Side-chain substitutions in a nanobody against an Spx/MgsR family protein

The target is an Spx/MgsR family RNA polymerase-binding regulatory protein from a Gammaproteobacteria bacterium: MTKIYGIRSCDTCRKALAWLASHHIKYEFIDLRADGIDEGLVRRWQKVAGWETLLNKRSITWRKIPPFDREDLNADKACELILSFPTVMKRPVLDNGKQVILGFNGLSYDKLQLK

The starting nanobody, numbered sequentially along its chain, is: QVQLVESGGGLVQAGDSLRLSCAASGRFFSLYSMGWFRQALGKEREFVAVIRGFDDDTYYTDSVKGRFTISRDNAKNTVYLQMNSLKPEDTAVYYCARGKRFYTPNPDLPENYAYWGQGTQVTVSS

Here is the predicted structure of the unmutated complex.
């Protein structure tokens, strides 16, 4: 079952959902703010994509953290940050058990249809 | 290893003000909730005030609302408790505490704090 984690009001998330619908891919949408995410899931995404890649350094949440406290982050502290403030993570995250795709790009999503 | 050092306690008269300080060591200070707890002789340690990590929302126990103000200076890794209109009932050892997690849930519960200072005595005479 393809799961997509994001925020429904986010433009990139809406584009991803529209792409999935138009390609008839069945999915479950999980709202990062309402449903939360767990440590196991974040650790899986960090392992697949790299902990630094998972962070959205353009987010308002990231920018509000004083630069001194962003210094020397590691995988463990980045995981704790995402669990506490999910909007610091890139969105959406598509996870179908085999693939993890961060953000939305039609070329990246085309990979979901490879056989 | 995080160390917390309180200062600013002392003996004052009812109606006086005091400002407690707690200097924290360690990384990521702005992301952790910081709390003040107190323990009067013969009583359980009780929640006084917290300033949450990240968003700096503040919460107070009812008996100190309007009299006490918690604040923090992230550049100095220091949390403060401004105590105005002190009452004899405020007499206690005051402890600074740092949360176990970023943005500590249920910040009024002492079990959600990993590090504690040694405490500073506040005594308010009538």
């Amino acid at each position: 079952m393809t799961k997509i984690y994001g925020i429904r009001s986010c433009d990139t998330c809406r584009k991803a959902l529209a792409w999935l619908a138009s390609h008839h891919i069945k999915y479950e949408f999980i709202d990062l703010r309402a449903d939360g995410i767990d440590e196991g899931l974040v650790r899986r995404w960090q392992k697949v994509a790299g902990w630094e890649t998972l962070l959205n350094k353009r987010s308002i949440t990231w920018r509000k953290i004083p630069p001194f406290d962003r210094e020397d982050l590691n995988a463990d502290k980045a995981c704790e940050l995402i669990l506490s403030f999910p909007t610091v993570m890139k969105r959406p995250v598509l996870d179908n058990g085999k693939q993890v795709i961060l953000g939305f790009n039609g070329l990246s999503y085309d990979k979901l249809q490879l056989k | 290893q995080v160390q917390l050092v309180e200062s600013g306690g002392g003996l004052v008269q009812a109606g006086d003000s005091l400002r407690l300080s707690c200097a924290a060591s360690g990384r990521f200070f702005s992301l952790y909730s910081m709390g003040w707890f107190r323990q009067a002789l013969g009583k359980e340690r009780e929640f006084v005030a917290v300033i949450r990590g990240f968003d700096d929302d503040t919460y107070y126990t009812d008996s100190v609302k309007g009299r006490f103000t918690i604040s923090r200076d992230n550049a100095k890794n220091t949390v403060y408790l401004q105590m105005n209109s002190l009452k004899p009932e405020d007499t206690a050892v005051y402890y600074c505490a740092r949360g176990k997690r970023f943005y500590t849930p249920n910040p009024d519960l002492p079990e959600n704090y990993a590090y504690w200072g040694q405490g500073t005595q506040v005594t308010v005479s009538s």

All structures here are models, and all binding effects are predicted from them rather than measured.

What happens when the starting nanobody has tyrosine 32 changed to phenylalanine, phenylalanine 54 to valine and phenylalanine 102 to glycine? Computed binding goes down. Originally, Tyr32 in CDR1 hydrogen-bonds to target Lys77, Phe54 in CDR2 rests against target Thr61, Lys64, Ile65 and Phe85, and Phe102 in CDR3 lies on target Lys77, Glu80 and Leu81. The variant has no reliable binding geometry, perhaps because it sheds a hydroxyl and two rings together. The start remains the reference, the best design so far.

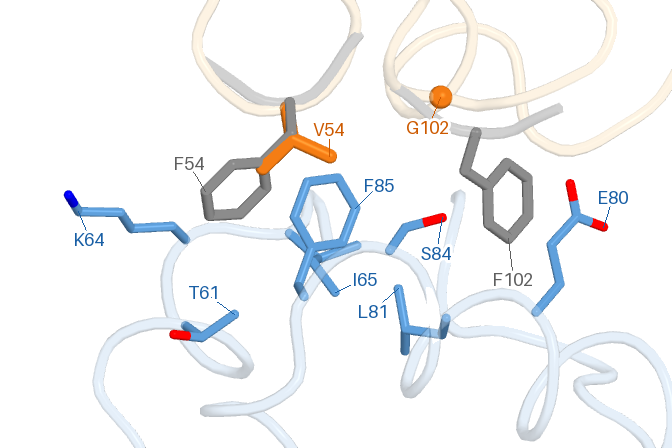
Phenylalanine 54 to valine and phenylalanine 102 to glycine, overlaid on the reference pose near target Lys64, Leu81 and Phe85, with old side chains gray, new ones orange and target residues blue. These views use one predicted model apiece and draw its polar contacts as dashes; the text follows the consensus of the predictions, so the two can differ.

How does tyrosine 32 to phenylalanine fare with arginine 101 to lysine and tyrosine 103 to threonine in CDR3? The predicted loss is large, and docking is uncertain. Arg101 only grazes target Glu80, so likelier causes are the missing hydroxyl at 32 or the removal of the Tyr103 ring from target Phe85.

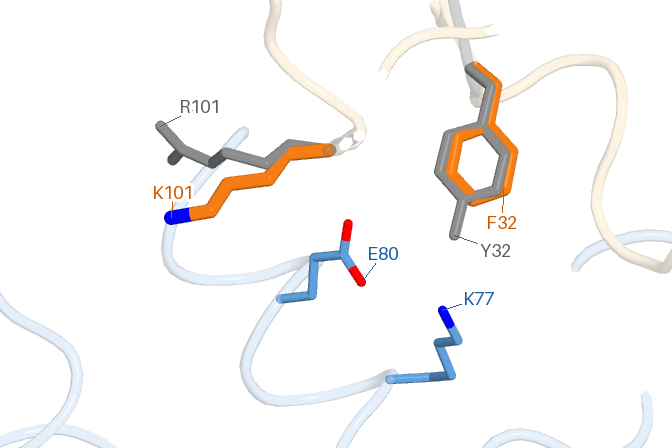
Tyrosine 32 to phenylalanine and arginine 101 to lysine, overlaid on the reference pose beside target Lys77 and Glu80.

What follows from arginine 27 to lysine and phenylalanine 29 to leucine in CDR1, plus phenylalanine 102 to leucine? Predicted affinity falls sharply, with no dependable placement. In the reference, Arg27 forms a salt bridge with target Asp72, while Phe29 merely brushes target Asp69. Leucine keeps position 102 hydrophobic but may cover the target helix less well than a flat ring.

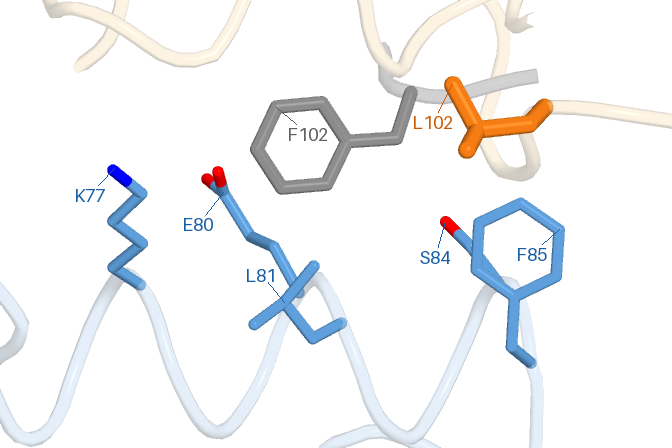
Phenylalanine 102 to leucine, with target Lys77, Glu80 and Leu81.

What is the effect of leucine 31 to tryptophan in CDR1, arginine 101 to asparagine and phenylalanine 102 to lysine? It is predicted to be strongly negative, and the binding mode is unresolved. Leu31 sits against target Ile65 and Leu81, where tryptophan may be too bulky. Lysine at 102 would also bring positive charge near the target's Lys77.

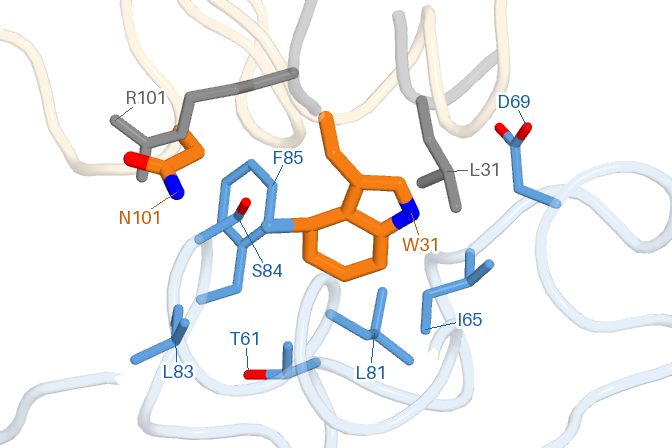
Leucine 31 to tryptophan and arginine 101 to asparagine, with target Ile65, Leu81 and Phe85.

How about phenylalanine 29 to tyrosine, leucine 31 to arginine and tyrosine 103 to asparagine? Computed binding goes down steeply, and no trustworthy complex emerges. Arg31 and Asn103 put polar groups where the reference meets the target's hydrophobic Ile65, Leu81 and Phe85. Burying such groups usually costs their hydrogen bonds to water.

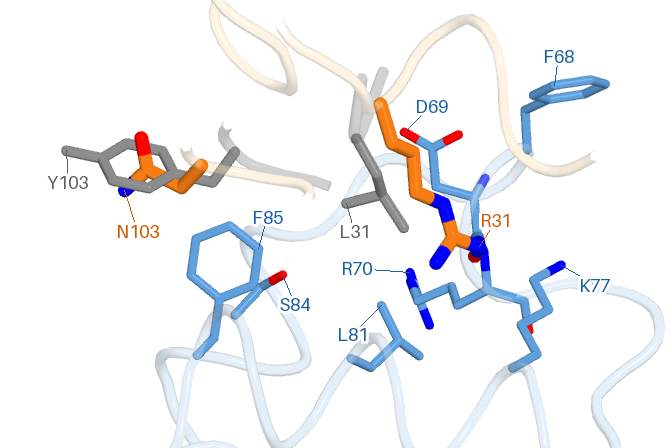
Leucine 31 to arginine and tyrosine 103 to asparagine, with target Asp69, Leu81 and Phe85.

What comes of serine 30 to glycine in CDR1, with proline 107 to glutamate and proline 110 to glycine in CDR3? A large predicted loss results, without a settled position on the target. Ser30 touches target Pro66 and hydrogen-bonds to target Asp69 through both backbone and side chain; glycine lacks the hydroxyl. Neither proline makes a lasting contact, but replacing them could loosen CDR3.

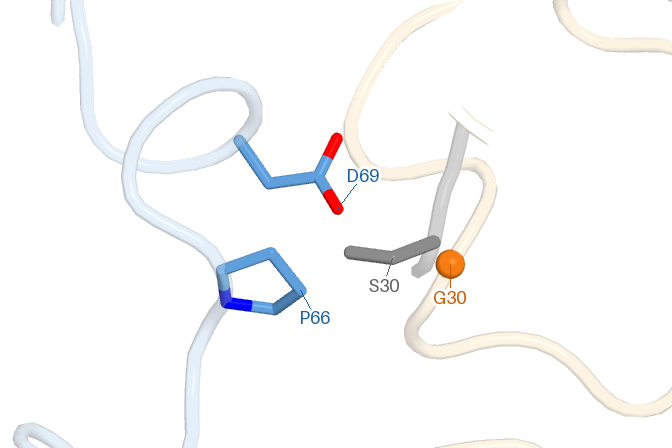
Serine 30 to glycine, with target Pro66 and Asp69.

What if arginine 27 goes to lysine, phenylalanine 28 to leucine in CDR1, and phenylalanine 54 to valine? Predicted affinity rises sharply, and this variant becomes the reference. Lys27 still touches target Asp72 but loses the salt bridge. Leu28 keeps the backbone hydrogen bond to target Asp69 and the packing against Asp69 and Lys77, and adds Asp72. Val54 retains target Lys64 and Phe85 while releasing Thr61 and Ile65. Smaller side chains may let the loops seat better, though the contacts hardly explain so large a gain. Lys27 and Val54 both appeared in earlier losses, so a combination's result need not apply to each member.

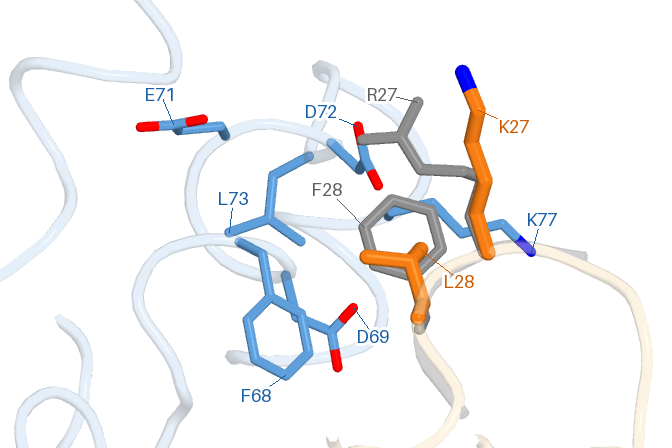
Phenylalanine 28 to leucine and arginine 27 to lysine, with target Asp69, Asp72 and Lys77.

What do glycine 53 to proline in CDR2, threonine 104 to isoleucine and proline 105 to serine in CDR3 do to this reference? Computed binding goes up, and all three are carried forward. Gly53 scarcely reaches target Phe85, whereas Pro53 packs against it, plausibly adding a nonpolar contact while stiffening the loop. Positions 104 and 105 have no persistent contact before or after, though indirect effects remain possible. Binder Tyr103 gives up its contact with target Ser84.

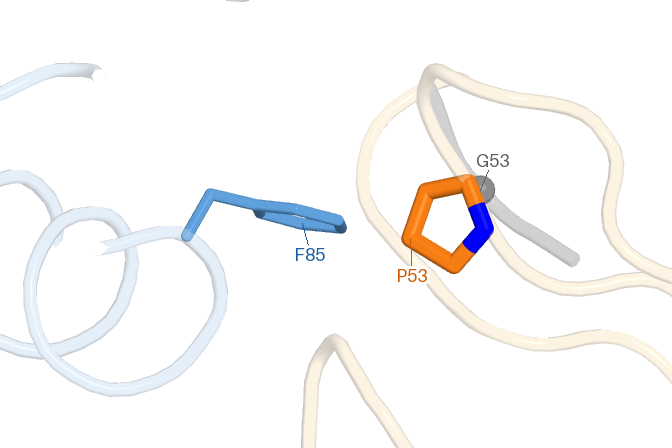
Glycine 53 to proline, with target Phe85.

Where do lysine 27 to arginine, leucine 31 to valine and proline 53 to leucine lead? The predicted effect is strongly negative, and the arrangement is uncertain. Arg27 touched target Asp72 in the start, so suspicion falls more on the others. Valine may be too short to replace Leu31 against target Ile65, and leucine lacks the compact ring that Pro53 sets against target Phe85.

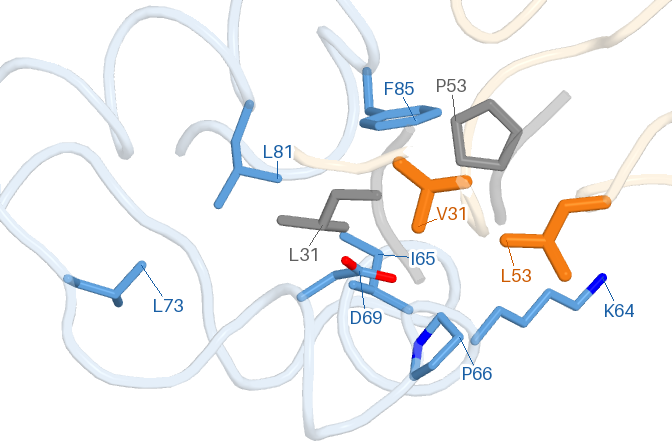
Leucine 31 to valine and proline 53 to leucine, with target Ile65 and Phe85.

How does binding respond to leucine 28 to glutamate, aspartate 55 to glutamate in CDR2, and phenylalanine 102 to glutamine? Predicted affinity falls a long way, with no credible docking. Glu28 would face the target's acidic Asp69 and Asp72, inviting repulsion. Asp55 forms a salt bridge with target Lys64 in the reference, which a longer side chain might disturb, and Gln102 offers target Leu81 a polar partner.

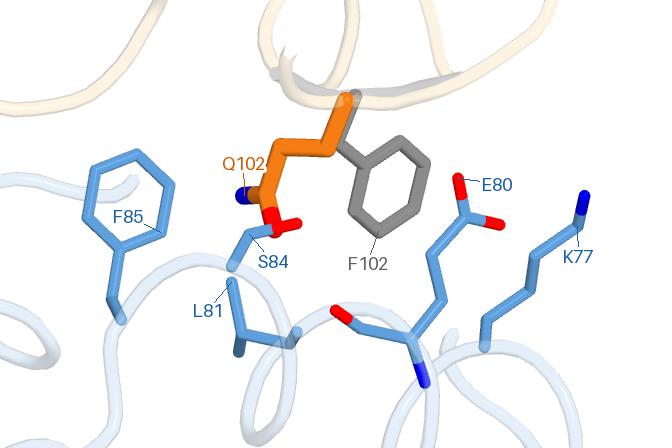
Phenylalanine 102 to glutamine, overlaid on the reference pose near target Lys77, Glu80 and Leu81.

What about phenylalanine 29 to asparagine, leucine 31 to lysine and phenylalanine 102 to methionine? There is a heavy predicted loss, and placement is unreliable. Position 29 has little contact to lose, but Lys31 would put charge beside target Ile65. Flexible methionine may be a poor substitute for the ring spanning target Lys77, Glu80 and Leu81.

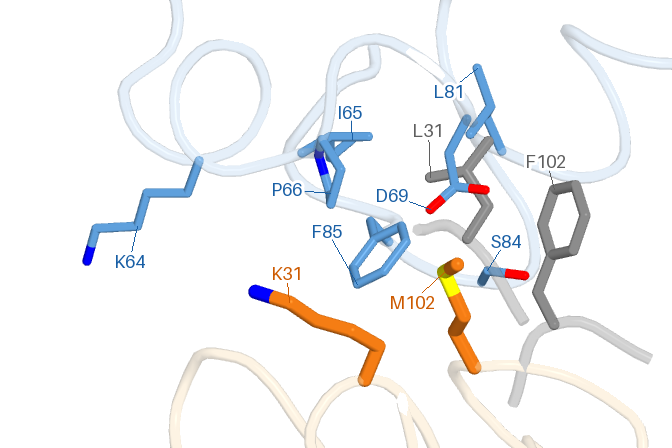
Phenylalanine 102 to methionine and leucine 31 to lysine, with target Ile65, Glu80 and Leu81.

What results from proline 53 to leucine, phenylalanine 102 to leucine and tyrosine 103 to phenylalanine? Computed binding goes down greatly, with no well-defined complex. Pro53 and Tyr103 both meet target Phe85 in the reference, while Phe102 covers the adjoining helix. All three replacements are hydrophobic, suggesting that shape matters here as well as nonpolar character.

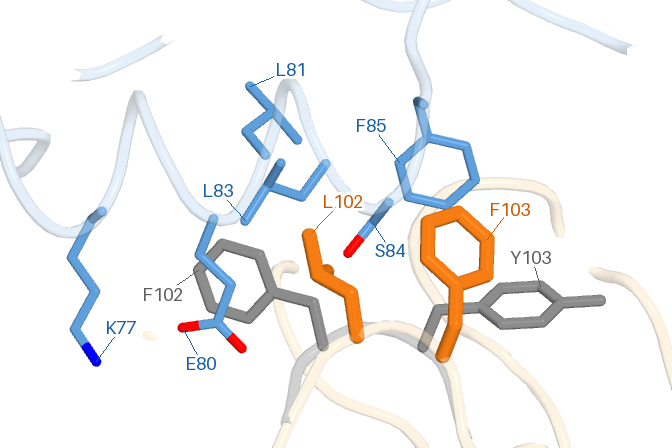
Phenylalanine 102 to leucine and tyrosine 103 to phenylalanine, overlaid on the reference pose near target Leu81 and Phe85.

How do leucine 28 to phenylalanine, serine 30 to glycine and aspartate 55 to arginine combine? Their predicted effect is strongly negative, leaving the binding mode in doubt. Phe28 contacted the target in the start, so the likelier problems are Gly30, with no hydroxyl for target Asp69, and Arg55, which could turn attraction to target Lys64 into repulsion.

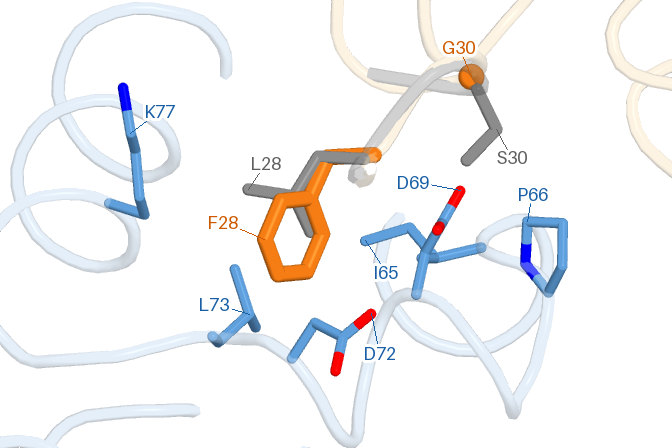
Leucine 28 to phenylalanine and serine 30 to glycine, overlaid on the reference pose near target Pro66, Asp69 and Asp72.

What happens with leucine 28 to phenylalanine, proline 53 to glycine and valine 54 to isoleucine? Predicted affinity falls. Phe28 adds target Leu73 to its contacts, and Ile54 adds target Ile65 to the Thr61, Lys64 and Phe85 that Val54 now touches. However, Gly53 only skims Phe85, and binder Tyr103 trades Phe85 for target Ser84. The extra bulk apparently fails to compensate for poorer coverage of Phe85.

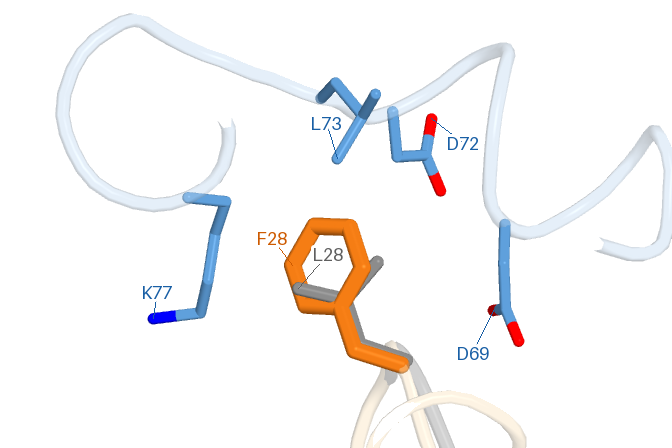
Leucine 28 to phenylalanine, with target Asp69, Asp72, Leu73 and Lys77.

What follows serine 30 to proline, phenylalanine 102 to methionine and tyrosine 103 to lysine? The predicted loss is severe, and no convincing placement is found. Proline has neither a hydroxyl nor a backbone NH to donate to target Asp69. The other substitutions remove the rings facing target Leu81 and Phe85.

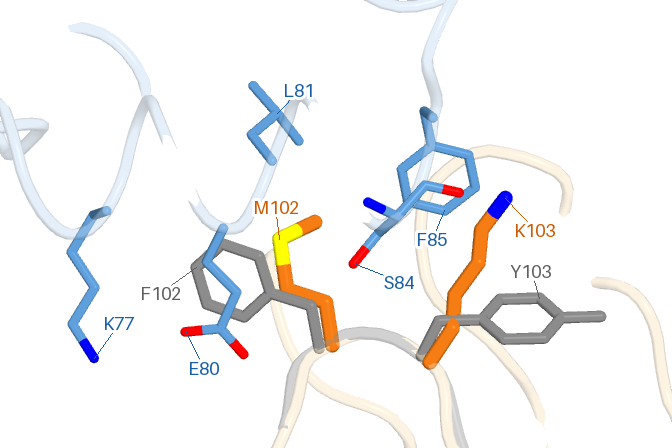
Phenylalanine 102 to methionine and tyrosine 103 to lysine, overlaid on the reference pose near target Leu81 and Phe85.

How does a variant with lysine 27 to proline, leucine 31 to phenylalanine and tyrosine 103 to leucine fare? Computed binding goes down sharply. Pro27 still touches target Asp72, Phe31 extends from target Ile65 to Asp69 and Leu73, and Leu103 meets target Ser84 as well as Phe85. Yet binder Asp55 loses its salt bridge to target Lys64. That, or the missing positive charge near Asp72, may outweigh the added packing.

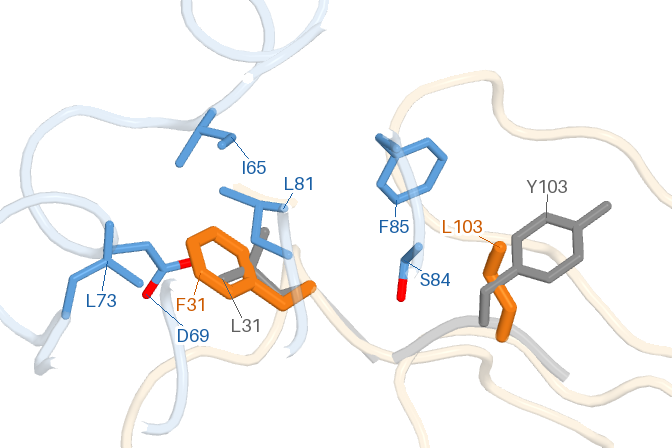
Leucine 31 to phenylalanine and tyrosine 103 to leucine, with target Ile65, Leu73 and Phe85.

The best design overall carries Lys27, Leu28, Pro53, Val54, Ile104 and Ser105, with a confidently modelled interface and a large predicted gain over the start: QVQLVESGGGLVQAGDSLRLSCAASGKLFSLYSMGWFRQALGKEREFVAVIRPVDDDTYYTDSVKGRFTISRDNAKNTVYLQMNSLKPEDTAVYYCARGKRFYISNPDLPENYAYWGQGTQVTVSS

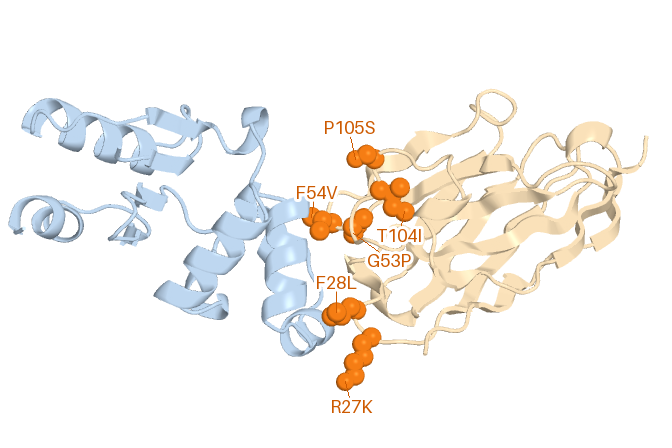
The final complex, with the target pale blue, the binder pale orange and side chains that differ from the start as orange spheres.

Although no substitution is tested alone, the predictions favor a consistent pattern. In CDR1, they favor Lys27 beside target Asp72, medium-sized hydrophobic leucines at 28 and 31, and hydroxyl-bearing Ser30 and Tyr32 for target Asp69 and Lys77. In CDR2, they favor compact Pro53 and Val54 against target Phe85, with acidic Asp55 for target Lys64. In CDR3, they favor aromatic Phe102 across target Lys77, Glu80 and Leu81, and Tyr103 on Phe85. They argue against replacing Ser30, Leu31 or Phe102, putting charge on the hydrophobic patch, pairing like charges, or adding bulk merely to make more contacts.